Nanobody variants against a bacterial MPN domain-containing protein

The starting design is a 119-residue nanobody, modelled with its three CDR loops and part of its framework against a helix of the target, a bacterial MPN domain-containing protein.

Target: MAVRLTRTQLKQMVSQARAEAPNECCGLLLGSGDIVAEVLPARNTAADLPEPRDPRRHYYLDDQVQLKAMRLEQERGWQIVGIYHSHPATEARPSATDRALAFWQSPRYVIISLADASRPDVRAFRITDRSNGDGTPVSDSSGNPVKDVTEEDVVVT

Starting design: QVQLQESGGGLVQAGGSLRLSCAASGYISEIRITGWYRQAPGKEREFVAAIMNEKYADYADSVKGRFTISRDNAKNTVYLQMNSLKPEDTAVYYCAAVGYGSIVRPSYWGQGTQVTVSS

All structures and binding outcomes here are computed predictions, not measurements. Numbering is sequential along each chain rather than by an antibody scheme.

Binder residues Ile33, Tyr37, Phe47, Val98 and Val104 gather around Met70 of the target helix. Binder Arg32, Asp58 and Arg105 form salt bridges with target Asp63, Arg71 and Glu73, respectively, while binder Ile103 reaches target Ile83 and Trp104. Each variant is built on and compared with the best design so far, called the reference.

1. Tyr56Leu is predicted to be strongly destabilizing for binding. In the reference, this CDR2 tyrosine rests against target Gln64, but the variant cannot be placed reliably on the target. A purely hydrophobic side chain may be a poor match for this polar part of the helix.

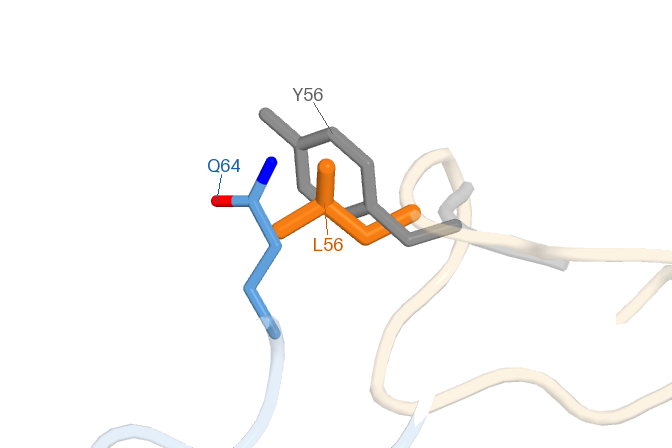
Tyr56Leu beside target Gln64, with the old side chain in gray, the new one in orange and target residues in blue. Only one of the repeated predictions is pictured each time, with dashes for its possible hydrogen bonds; a bond that most other predictions lack is treated as absent in the text.

2. Variant Ile103Gln behaves in the model as a severely compromised binder. The CDR3 isoleucine lies against target Ile83, on a strand, and Trp104, in a loop. With glutamine no dependable binding mode emerges, probably because burying a polar amide in this hydrophobic patch is costly.

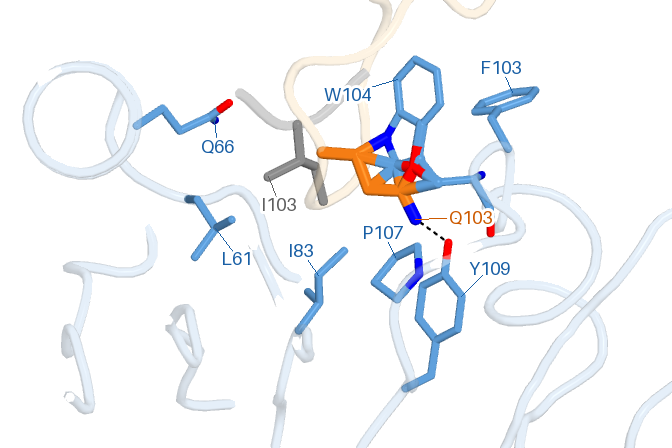
Ile103Gln among target residues including Leu61, Ile83 and Trp104.

3. Taken on its own, Arg105Ser is predicted to favor binding, and it becomes the reference. In CDR3, a salt bridge to target Glu73 and contact with Trp104 give way to a serine hydrogen bond with Glu73, and the nanobody shifts. Binder Arg32 leaves target Asp63 for Trp104. Target Gln74 loses its hydrogen bond to binder Glu46 but gains contact with Tyr37 and a backbone hydrogen bond with Arg45. The smaller side chain may allow a better overall seating.

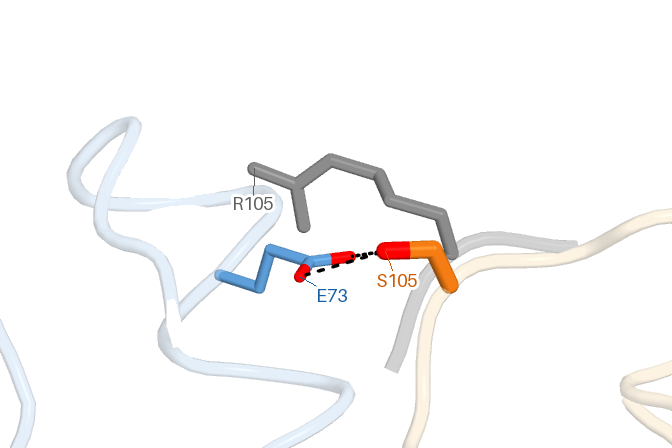
Arg105Ser near target Glu73, with the previous binder superimposed on the new pose.

4. Against the target, Tyr59Leu makes for a much worse predicted binder. This CDR2 tyrosine only grazes target Arg71, yet its replacement leaves the binding orientation uncertain. So slight a contact does not explain the loss; the ring may instead support the nanobody's own structure.

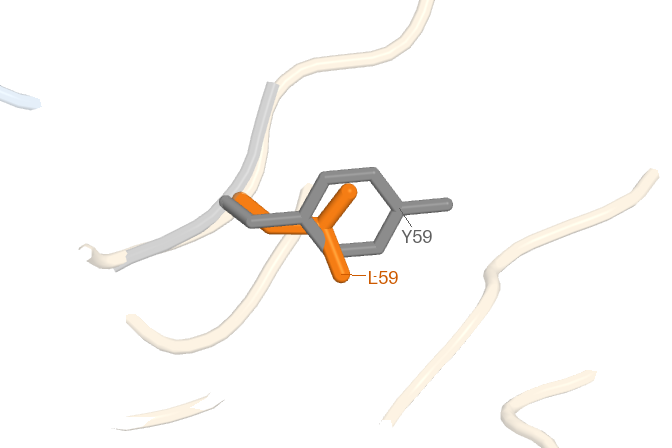
Tyr59Leu superimposed on the reference pose, with no target residue near enough to draw.

5. Ile51Leu/Ser105Trp is evaluated for binding, and the computed call is strongly unfavorable. In the reference, CDR2 Ile51 hardly reaches target Leu67, whereas binder Ser105 hydrogen-bonds to target Glu73. The variant yields no trustworthy complex. Tryptophan may crowd the helix, although this pair alone cannot assign the blame.

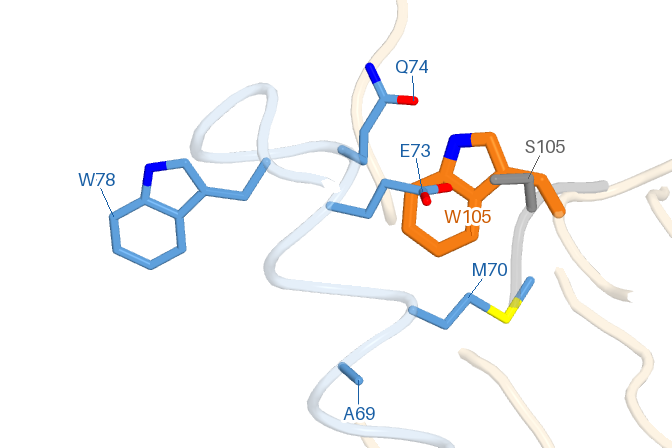
Ser105Trp superimposed on the reference pose, near target Ala69, Met70, Glu73, Gln74 and Trp78.

6. For Tyr100Arg, the predicted verdict is strongly stabilizing for binding, and the replacement is carried forward. In the current reference, the CDR3 tyrosine contacts target Phe103 and makes a backbone hydrogen bond with Trp104. Arginine keeps only the hydrogen bond, so the contacts do not account for the gain.

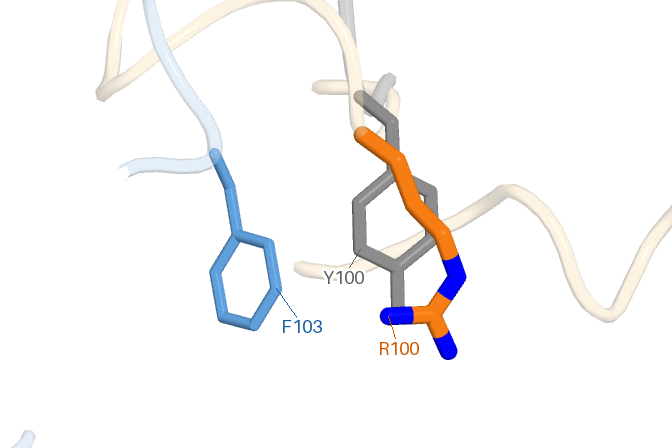
Tyr100Arg beside target Phe103.

7. Variant Tyr56Ser/Ile103Leu behaves as an improved binder in the model, and both replacements enter the reference. Binder Tyr56 by now lies against target Asp63, and serine keeps that contact while adding a hydrogen bond. Binder Leu103 retains target Ile80 and Trp104, gives up Pro107, and gains Leu28, Leu61 and Ile83. Elsewhere, binder Arg45 adds a hydrogen bond to target Gln74, and binder Ile33 parts from target Leu67. Better polar pairing, a fuller hydrophobic pocket or both could be responsible.

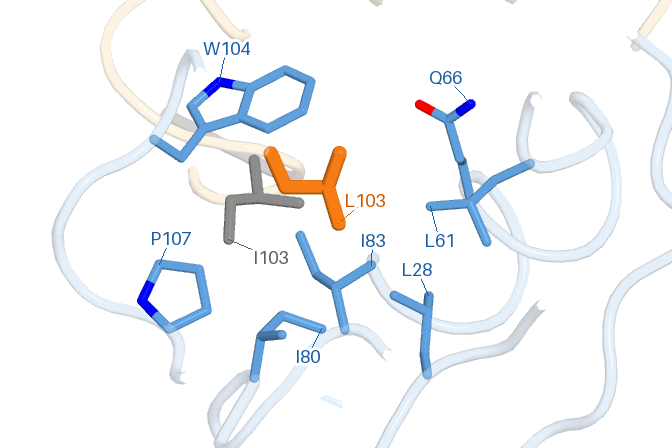
Ile103Leu among target residues including Leu28, Leu61, Ile80, Ile83 and Trp104.

8. By itself, Arg32Val appears to disfavor predicted binding heavily. The CDR1 arginine hydrogen-bonds to target Gln66 and leans on Trp104, while valine holds no lasting contact. Binder Ser102 also loses its backbone hydrogen bond with target Trp104, and binder Leu103 separates from target Leu28. Valine is probably too short to span the gap.

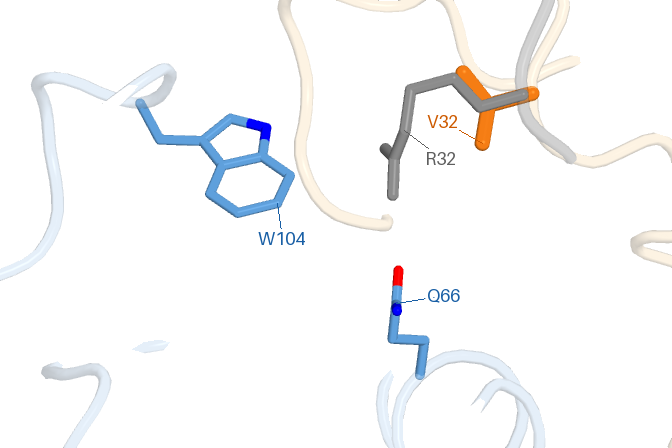
Arg32Val with target Gln66 and Trp104.

9. Ser105Gly makes for a far worse binder in the prediction. Removing the hydroxyl removes the hydrogen bond to target Glu73, and binder Arg45 also loses a hydrogen bond to target Gln74. Serine's advantage over arginine therefore seems to involve more than small size. Glycine may also loosen CDR3.

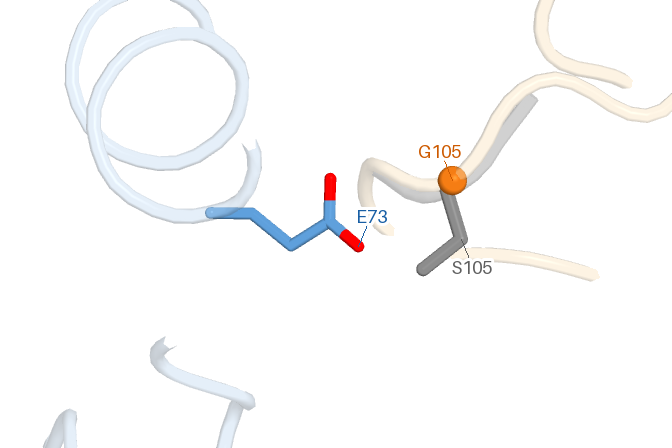
Ser105Gly beside target Glu73.

10. When Ala57Thr is evaluated, the computed call is neutral, and the reference stands. Both residues make a backbone hydrogen bond from CDR2 to target Gln64, which plausibly explains why the side chain matters little. Binder Ile33 regains contact with target Leu67 without evident benefit.

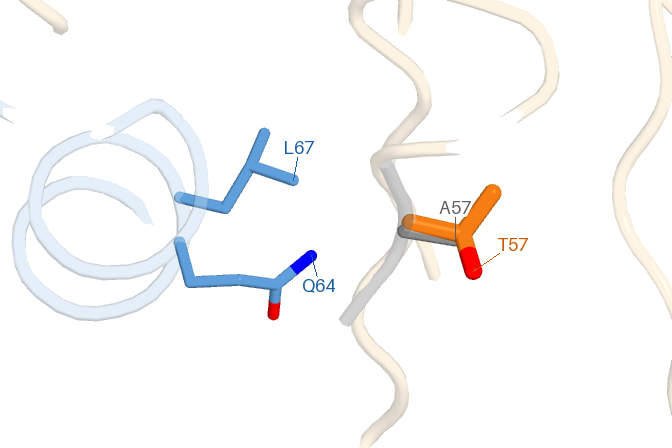
Ala57Thr with target Gln64 and Leu67.

11. For Ile51Leu alone, the predicted verdict is neutral for binding, and isoleucine stays. Either side chain merely brushes target Leu67. This points to tryptophan as the likelier cause of the loss in variant 5, although the reference has changed since then.

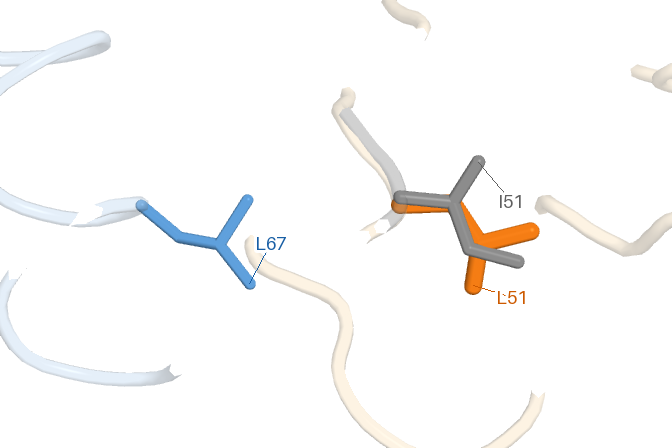
Ile51Leu near target Leu67.

12. Variant Asp58Asn behaves in the model as a binder about equal to the reference and is not adopted. The CDR2 aspartate contacts target Leu67 and Arg71 and forms a salt bridge with the latter. Asparagine stays against Leu67 and hydrogen-bonds to Arg71, suggesting that a neutral polar partner is enough.

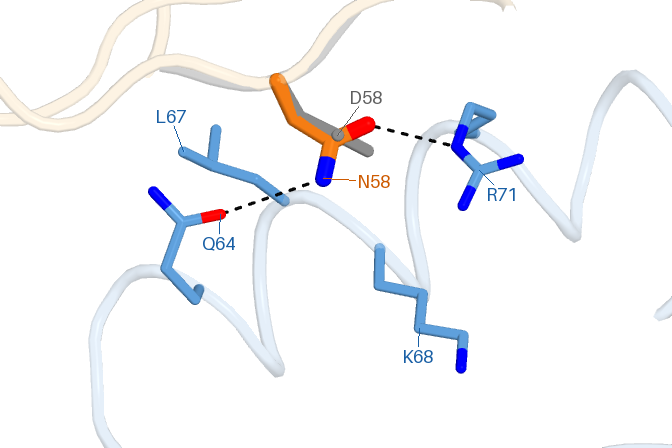
Asp58Asn with target Gln64, Leu67, Lys68 and Arg71.

13. Taken as a pair, Val98Met/Ser105Leu is predicted to disfavor binding sharply. In the reference CDR3, Val98 touches target Met70 and Ser105 bonds to target Glu73; the variant finds no convincing placement. Leucine cannot make that hydrogen bond and methionine may crowd Met70, but their effects cannot be separated.

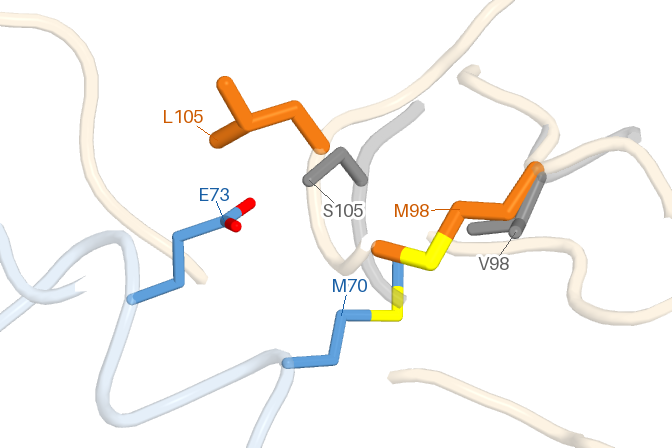
Val98Met/Ser105Leu superimposed on the reference pose, with target Met70 and Glu73.

14. Against the target, Asp58Glu makes for essentially unchanged predicted binding, so aspartate remains. Glutamate preserves the contact with target Leu67 and the salt bridge with Arg71, and also reaches Lys68 and hydrogen-bonds to Gln64. Binder Ile33 again meets target Leu67. The cost of ordering a longer side chain may offset these added contacts.

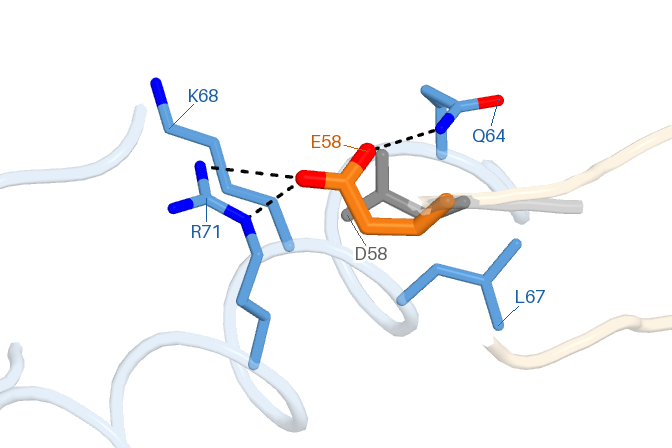
Asp58Glu with target Gln64, Leu67, Lys68 and Arg71.

15. On evaluation of Arg32Asn, the computed call is strongly unfavorable. Where arginine engages target Gln66 and Trp104, asparagine only skims Gln66. Binder Arg45 loses a hydrogen bond to target Gln74, and binder Leu103 loses target Leu28. Polarity without arginine's reach or charge seems insufficient.

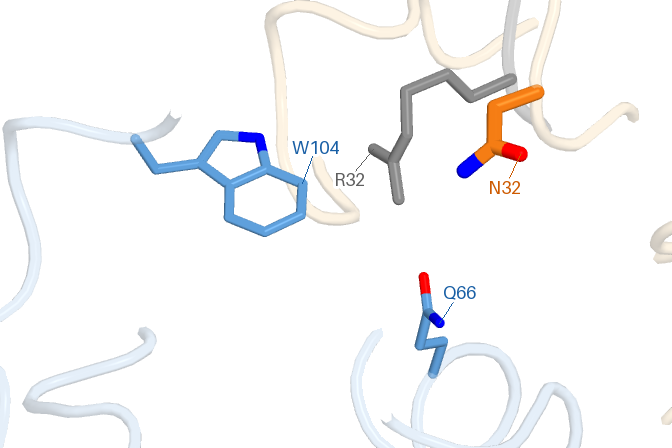
Arg32Asn with target Gln66 and Trp104.

16. Arg32Gln/Tyr59Glu is predicted to be highly destabilizing for binding. Neither new residue keeps a persistent contact, so arginine's hold on target Gln66 and Trp104 disappears, as does tyrosine's faint contact with Arg71. Binder Arg45 and Leu103 suffer the same losses as in variant 15. Both positions are sensitive to other single replacements, so either could contribute.

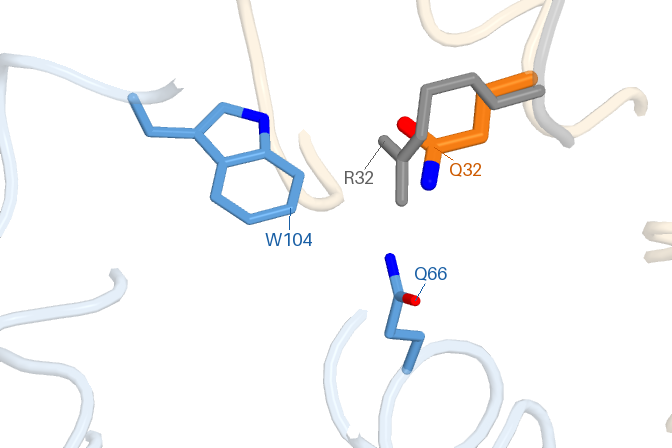
Arg32Gln with target Gln66 and Trp104.

17. Variant Pro106Phe behaves as a badly compromised binder in the model. The CDR3 proline scarcely meets target Met70, whereas phenylalanine presses against Met70 and Gln74. In exchange, binder Tyr37 loses Met70, binder Phe47 loses Gln74, and binder Arg45 loses its backbone hydrogen bond with Gln74. The ring probably displaces the framework, and proline's hold on the loop shape may also be missed.

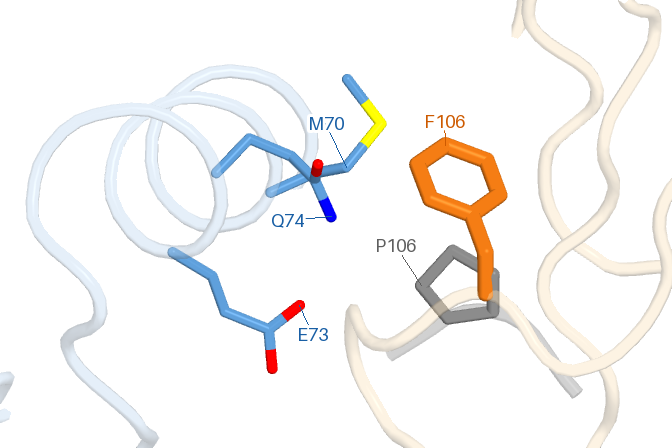
Pro106Phe with target Met70, Glu73 and Gln74.

The best design overall is variant 7, which carries Tyr56Ser/Tyr100Arg/Ile103Leu/Arg105Ser. It is predicted to bind far better than the starting design, and its interface is modelled with confidence.

Final design: QVQLQESGGGLVQAGGSLRLSCAASGYISEIRITGWYRQAPGKEREFVAAIMNEKSADYADSVKGRFTISRDNAKNTVYLQMNSLKPEDTAVYYCAAVGRGSLVSPSYWGQGTQVTVSS

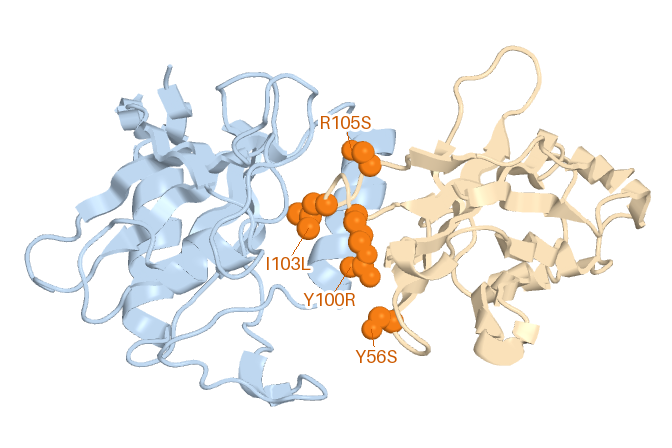
The final complex, with the target in pale blue, the binder in pale orange and the side chains that differ from the start as orange spheres.

For this target, the predictions favor a binder that surrounds target Met70 with nonpolar and aromatic side chains, here including Ile33, Tyr37, Phe47, Val98 and Val104. They also favor an aliphatic residue at binder position 103, leucine in the best design, in the pocket lined by target Leu28, Leu61, Ile80, Ile83 and Trp104. Around this core, the preferred binder residues are arginine at 32 for target Gln66 and Trp104, serine at 105 for target Glu73, and arginine at 100, for reasons the contacts leave open. Binder Ser56 suits target Asp63, although it is tested only alongside Leu103. Position 58 accepts aspartate, glutamate or asparagine opposite target Arg71.

The predictions argue against shorter side chains at binder position 32, leucine at 56 or 59, glutamine at 103, phenylalanine at 106, and glycine or, less certainly, large hydrophobic residues at 105.